Sequence changes in a nanobody against a Pseudonocardiaceae SCP2 domain-containing protein

The starting design is a 114-residue nanobody (VHH) with no confidently modelled position on its target, an SCP2 domain-containing protein from Pseudonocardiaceae. All structures and binding outcomes here are computed, not measured. Residues are numbered sequentially along each chain, rather than by an antibody scheme.

Target sequence, possibly one domain of the protein: MSAVEFMSPEHVTAMNALLRDDPTVRAACARVPGRRVLAYRLADGPGGRDVHWTVTVGGTGGTVRFGLDEVPDPDVLVVGEWPRMIRATRASRDGVEQDPGCTAEGDTAVLAEIGEALAVARAVATLPVEFPELPGERHEG

Starting nanobody: QVQLVESGGGLVQAGGSLRLSCAASGSDISDASLGWYRQAPGKQRELVAAIMDFGPILYADSVKGRFTLSRDNAKNTVYLQMNSLKPEDTAVYYCNVFSPGSYWGQGTQVTVSS

Co-folded model of the target and the binder:
């Protein structure tokens, strides 16, 4: 399977297809009280624009679903910078933890409620990805 | 079976520091989602710091710049360094690991006096 770009429309579609009917994800989501929405708003994305990621847990269908549109009134909003988030995420996939410099706003108790469902979703829907090249990055200098 | 043991809580004066530890056994935490949560009397449990499955370390606004989450994979232990403590930080602090399954420690009391 060819790698897709991290959090591209193709990546989100592929993850959602793997999650849609997975019984393990559904079981974890059944333990979440109702529908929960985690959103990211990341400044300085491609073209200087904000990038939006969303994760919806539970509710109709009882699964984990990713999205790329801004949503109104999420339970938790993570605010940060897209290049720093991509760099930190890429490093984490390589076993190196870096601080993304982001903050969480809203009902952060929700993160404990959805954590198991997100962990199960990761086990089901982790795919090989390529990370976008970031402004100012150079290999070997 | 995953077991989590928190330690490092106690009584401290405002402005002081504490370092909480969460030692895990029965599972390797190097790839786990994990975090610290706290619950004060009469309040809901709230996030303090977490390593998210789909991202790096996240801090609550109320503790950013004062608390630092770290992980020592060789000791299978996660830490919460708490500096510049305030009375509002008084709570029971819980370690949580998500991978696979959800595991919580029994909690450690942190009390910050004026």
């Amino acid at each position: 399977m060819s790698a897709v770009e991290f959090m591209s429309p193709e990546h989100v579609t592929a993850m959602n297809a793997l999650l849609r009917d997975d019984p393990t994800v559904r079981a974890a989501c059944a333990r979440v009280p109702g529908r929960r929405v985690l959103a990211y708003r990341l400044a300085d994305g491609p073209g200087g624009r904000d990038v939006h990621w969303t994760v919806t847990v539970g509710g109709t269908g009882g699964t984990v679903r990713f999205g790329l549109d801004e949503v109104p009134d999420p339970d938790v909003l993570v605010v940060g910078e897209w290049p720093r988030m991509i760099r930190a995420t890429r490093a984490s996939r390589d076993g190196v933890e870096q601080d993304p410099g982001c903050t969480a706003e809203g009902d952060t108790a929700v993160l404990a409620e959805i954590g198991e469902a997100l962990a199960v979703a990761r086990a089901v829907a982790t795919l090989p990805v390529e990370f976008p090249e970031l402004p100012g990055e150079r290999h070997e200098g | 079976q995953v077991q989590l043991v928190e330690s490092g809580g106690g009584l401290v004066q405002a402005g002081g520091s504490l370092r909480l530890s969460c030692a895990a056994s029965g599972s390797d935490i190097s790839d786990a989602s994990l975090g610290w949560y706290r619950q004060a009397p009469g309040k809901q449990r709230e996030l303090v710091a977490a390593i998210m499955d789909f991202g790096p370390i996240l801090y609550a606004d109320s503790v950013k710049g004062r608390f630092t989450l770290s992980r020592d994979n060789a000791k299978n232990t996660v830490y919460l360094q708490m500096n510049s403590l305030k009375p509002e930080d008084t709570a029971v602090y819980y370690c949580n690991v998500f991978s696979p399954g959800s595991y919580w420690g029994q909690g450690t009391q942190v009390t910050v006096s004026s």

(1) The first variant combines D53E and F54L in the binder's CDR2, where neither original residue has reliable contacts. The pair has a neutral influence on predicted binding. A longer acid beside a smaller hydrophobic residue leaves the placement uncertain, and the starting design is retained.

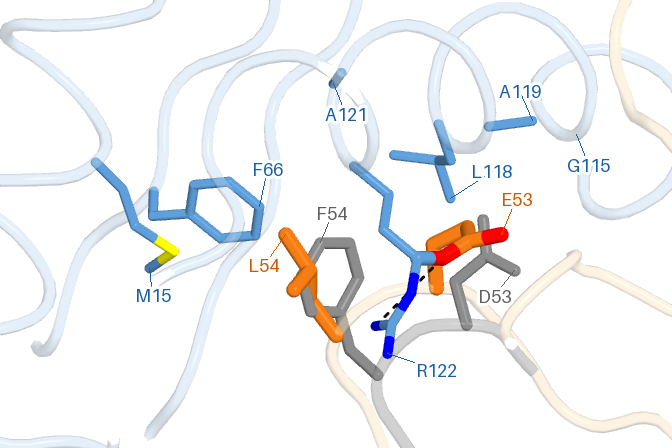
Binder changes D53E and F54L near target M15, F66 and R122, with old side chains in gray, new ones in orange and target residues in blue. Each close-up shows one of several predicted models, with close polar atoms joined by dashes; the description keeps to bonds found in a majority of the models.

(2) L58R replaces a CDR2 leucine, also without known partners, with a long, positively charged residue. Predicted binding is weaker. With neither design confidently placed, contacts cannot explain the difference, and the change is dropped.

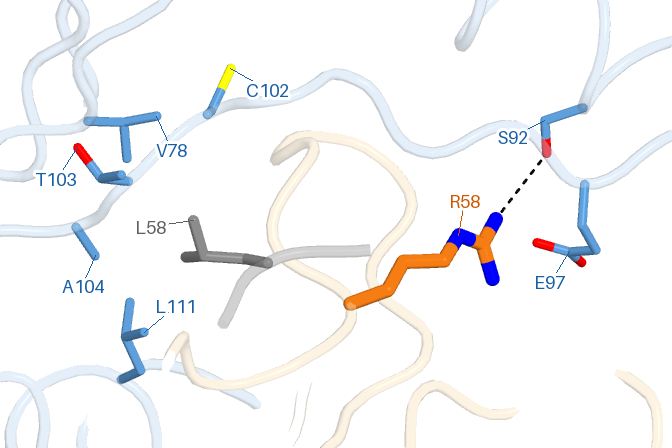
Binder change L58R with target V78, C102, T103 and A104.

(3) S33D adds an acid to CDR1, while D53E lengthens one in CDR2; neither position has defined contacts beforehand. The variant is predicted to stabilize binding. The nanobody now adopts a defined pose: D33 forms a salt bridge with target R122, and E53 forms one with target R93 while packing against R122. Pairing acids with these helical arginines probably anchors the binder, although neither change is tested alone. This becomes the best design so far.

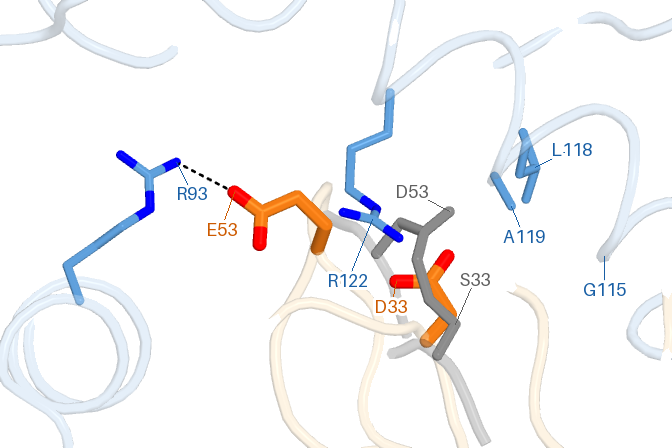
Binder changes S33D and D53E with target R93 and R122.

(4) G101R replaces a CDR3 glycine that grazes target E116. The predicted consequence is preserved binding. The arginine packs against E116 and forms a salt bridge with it, and binder P100 settles against target A119 and V120. However, the new positive charge lies near target R31, which may cancel these gains. The change is not kept.

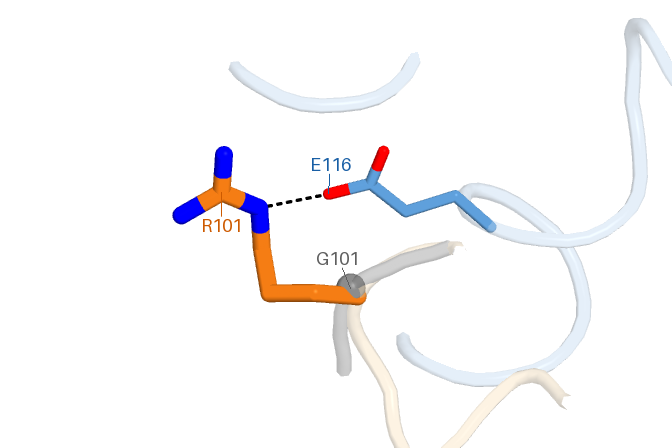
Binder change G101R with target E116.

(5) F98I puts a smaller, branched side chain in CDR3, where the phenylalanine rests on target A112, G115 and E116. It strongly disfavors binding in the prediction. The pose becomes uncertain, suggesting that this design relies on the ring lying across the small residues of that helix. F98 stays.

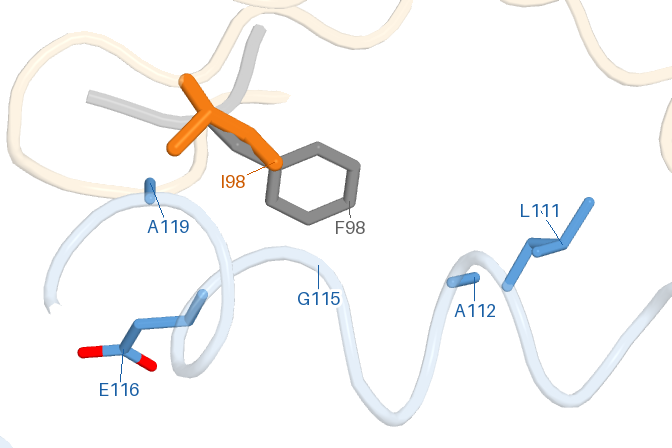
Binder change F98I, laid onto the earlier design's pose, with target A112, G115 and E116.

(6) A32D adds an acid to CDR1 in place of an alanine that lightly touches target R122. Computed binding is much weaker, and the variant is discarded. No reliable pose remains. Despite the nearby arginine, a third consecutive acid between binder D31 and D33 may repel its neighbors or distort the loop.

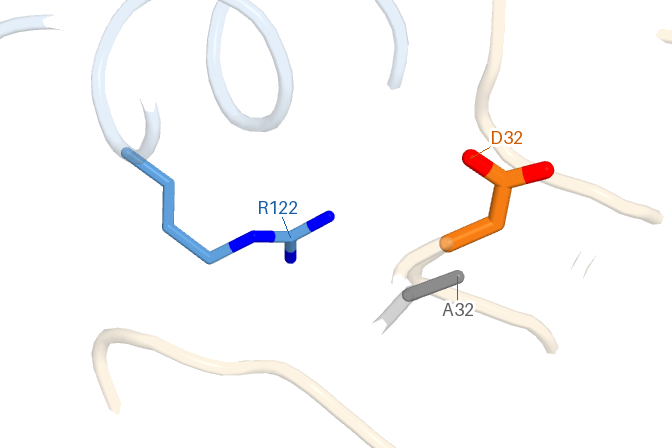
Binder change A32D with target R122.

(7) P100G removes a CDR3 proline in marginal contact with target A119 and V120. The model finds this destabilizing for binding. The binder loses its defined placement, perhaps because glycine frees a loop that proline holds in shape. The proline is retained.

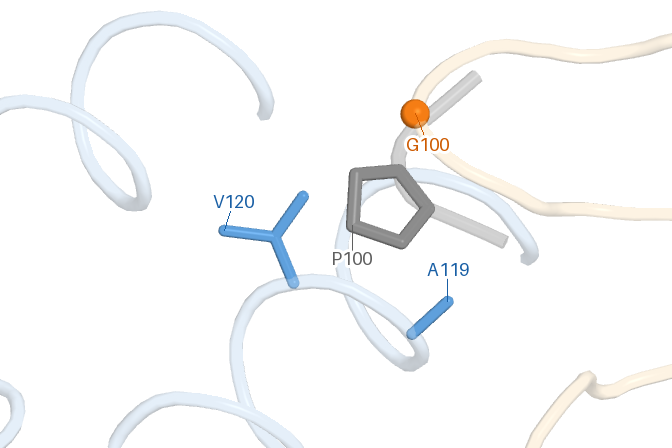
Binder change P100G with target A119 and V120.

(8) D33W substitutes a bulky aromatic residue for the CDR1 acid paired with target R122. Weakened binding is the expected result, and the change is set aside. The pose is no longer reliable. Tryptophan cannot make the salt bridge, so the loss of that anchor, the added bulk or both are likely responsible.

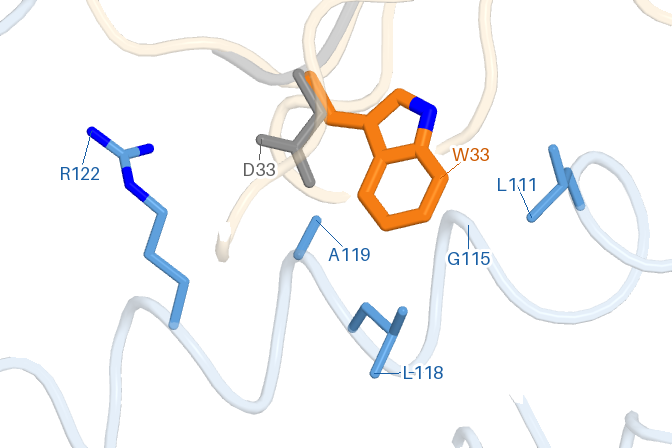
Binder change D33W with target G115, L118, A119 and R122.

(9) I57L in CDR2 is combined with G101R in CDR3; the isoleucine packs on target P100 and the glycine skims target E116. Together they have little influence on predicted binding. L57 keeps the same partner, while R101 again approaches target R31, this time without a salt bridge. Binder L58 gains packing on target C102, T103 and A104, and binder Y59 loses it on target D99. These shifts apparently balance, and neither change is kept.

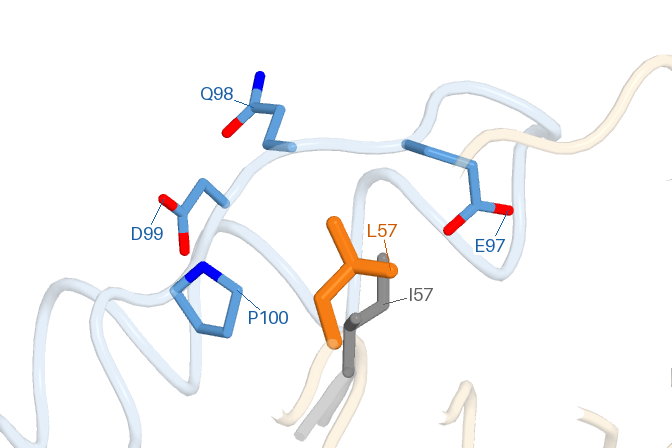
Binder change I57L with target residues E97 to P100.

(10) D31H alters a CDR1 residue whose backbone hydrogen-bonds to target R122, and F54W enlarges a CDR2 ring that packs on target M15, F66, A121 and R122. Modelled binding is weaker, and the pair is dropped. The variant has no settled position. Lost negative charge or crowding by tryptophan could be the cause, but the two cannot be separated.

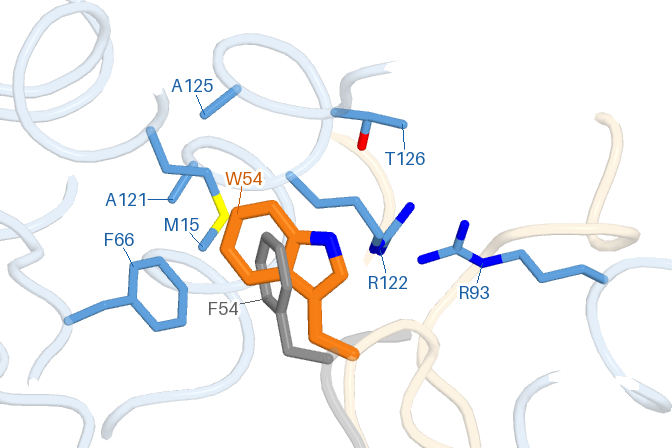
Binder change F54W with target M15, F66, A121 and R122.

(11) F54K and F98L replace two binder rings, the first against target M15, F66, A121 and R122, the second against target A112, G115 and E116. The combination is predicted to be strongly destabilizing and is not kept. The placement is again uncertain. Lysine would put a positive charge among nonpolar residues and beside an arginine, while leucine would cover less of the helix; either could contribute.

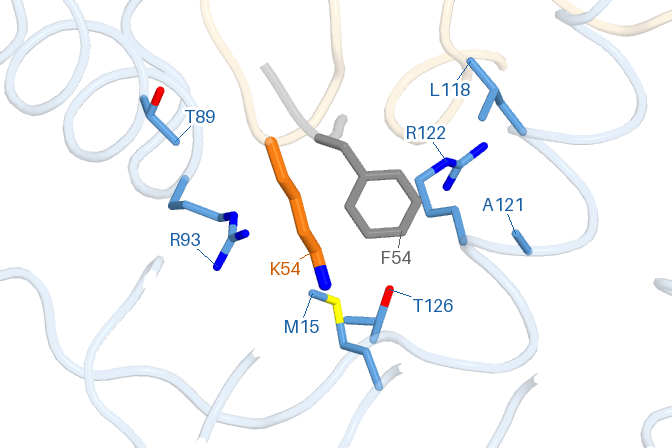
Binder change F54K, laid onto the earlier design's pose, with target M15, A121 and R122.

(12) S102R replaces a CDR3 serine at the edge of contact with target E116. The computed effect is weakened binding, so the serine stays. The variant cannot be placed with confidence, and contacts offer no explanation. Repulsion from target R31 is one possibility.

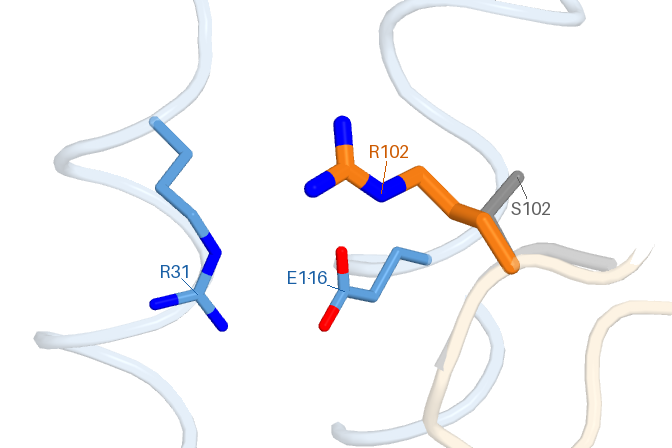
Binder change S102R, laid onto the earlier design's pose, with target R31 and E116.

(13) P100Y installs a large aromatic residue where the CDR3 proline brushes target A119 and V120. This is predicted to disfavor binding markedly, and no dependable pose results. Since both glycine and tyrosine fare poorly, proline's backbone constraint probably matters, with tyrosine's bulk a possible further penalty. The change is discarded.

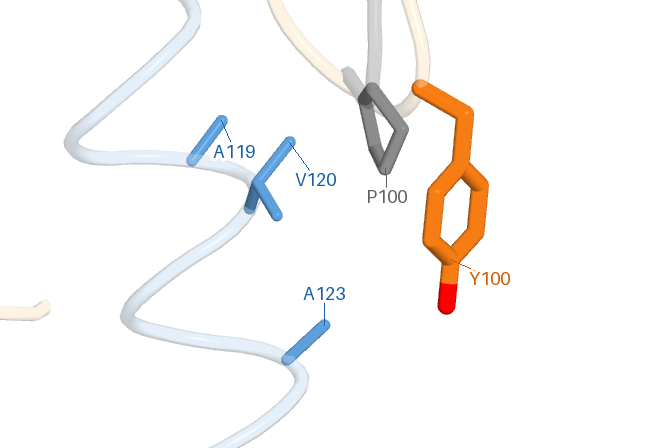
Binder change P100Y with target A119, V120 and A123.

(14) G55P replaces a flexible CDR2 glycine that makes only slight contact with target Y40 and T89. Predicted binding is much stronger. The proline packs on target Y40, M85 and C102. Binder F54 gains packing on target M7 and a backbone hydrogen bond to Y40, and binder E53 adds a salt bridge to R122. The backbone bond from binder D31 to R122 is lost, as is the packing of binder L47 on target L111. Proline probably both fills a hydrophobic recess and stiffens the loop. This is now the best design so far.

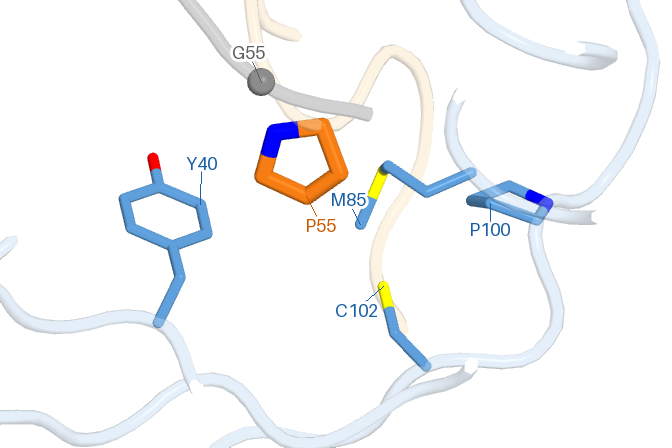
Binder change G55P with target Y40, M85, P100 and C102.

(15) D33W and L58R are applied together. Binder D33 pairs with target R122, and binder L58 now packs on target V78, C102, T103 and A104. The model rates the variant as strongly destabilizing, and it is dropped. Its pose is unresolved. Each change was also unfavorable alone in an earlier design, consistent with a need for an acid at 33 and a nonpolar residue at 58.

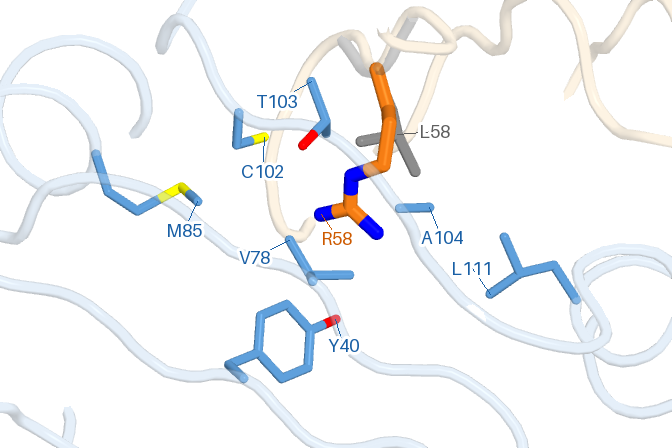
Binder change L58R, laid onto the earlier design's pose, with target V78, C102, T103 and A104.

(16) P56M replaces the CDR2 proline lying against target A88, S92 and P100. Binding is expected to be preserved. Methionine packs on target A88, T89 and P100, and binder Y59 gains a main-chain hydrogen bond with target C102. However, binder E53 loses its salt bridge to target R93, and binder F54 and I57 lose packing on target W53 and D99, respectively. The exchange appears even, and P56 stays.

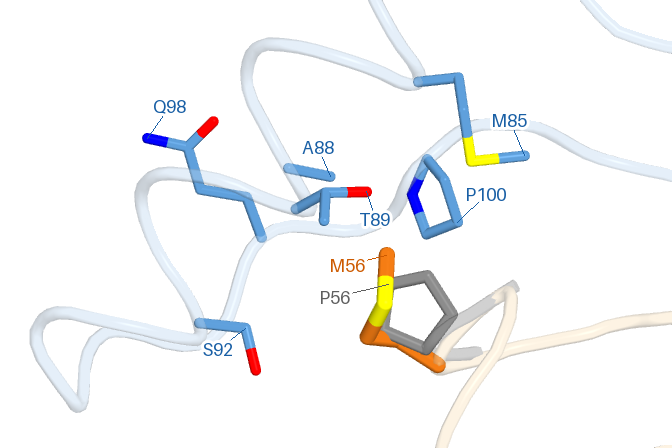
Binder change P56M with target A88, T89, S92 and P100.

(17) F98I is now made in the design carrying G55P, where binder F98 packs on target A112 and G115 and shares a main-chain hydrogen bond with E116. Here the change favors predicted binding and is kept. Isoleucine packs only on G115, while framework Y37 gains contact with target A109. The contacts do not fully explain the reversal from variant 5, but the two backgrounds differ only by G55P. A better-anchored CDR2 may make the ring dispensable and let the framework settle against the helix.

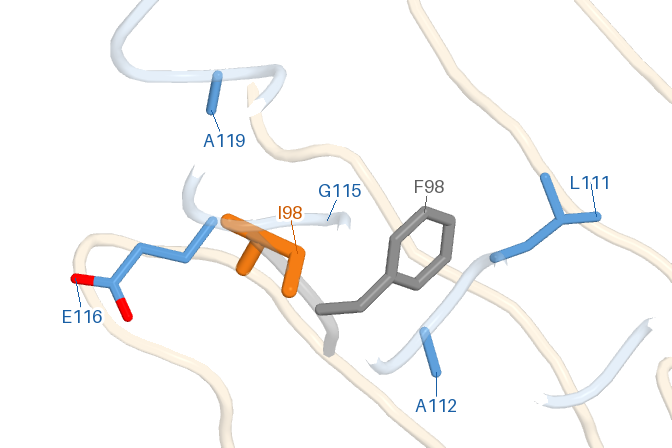
Binder change F98I with target A112, G115 and E116.

The best design overall is variant 17, carrying S33D, D53E, G55P and F98I. It has a confidently modelled interface and is predicted to bind far better than the starting design.

Final nanobody: QVQLVESGGGLVQAGGSLRLSCAASGSDISDADLGWYRQAPGKQRELVAAIMEFPPILYADSVKGRFTLSRDNAKNTVYLQMNSLKPEDTAVYYCNVISPGSYWGQGTQVTVSS

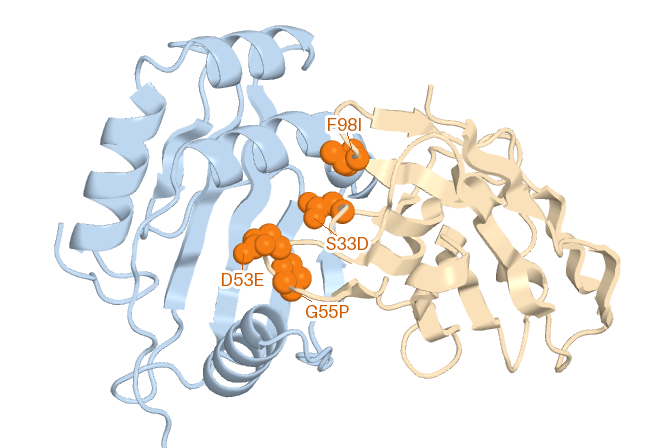
The final complex, with the target in pale blue, the binder in pale orange and side chains that differ from the start as orange spheres.

The predictions favor a binder that combines a firm, hydrophobic CDR2 with acids at positions 33 and 53, facing target R122 and R93. In the final model, binder F54 packs among target F6, M7, Y40, W53, M85 and T89, and P55 sits against Y40, M85 and C102. Binder L58 supplies nonpolar packing on target C102 to A104, while position 56 accepts proline or methionine and position 57 appears to accept isoleucine or leucine.

The framework also contributes, with binder Y37 and W104 resting on target A112 and binder R71 pairing with target E97. In CDR3, the predictions favor proline at 100 and a hydrophobic residue at 98: phenylalanine when position 55 is glycine, isoleucine when it is proline. They argue against an extra acid at binder position 32, tryptophan at 33, arginine at 58 or 102, and glycine or tyrosine at 100. Arginine at 101, close to target R31, brings no predicted gain even when it forms a salt bridge.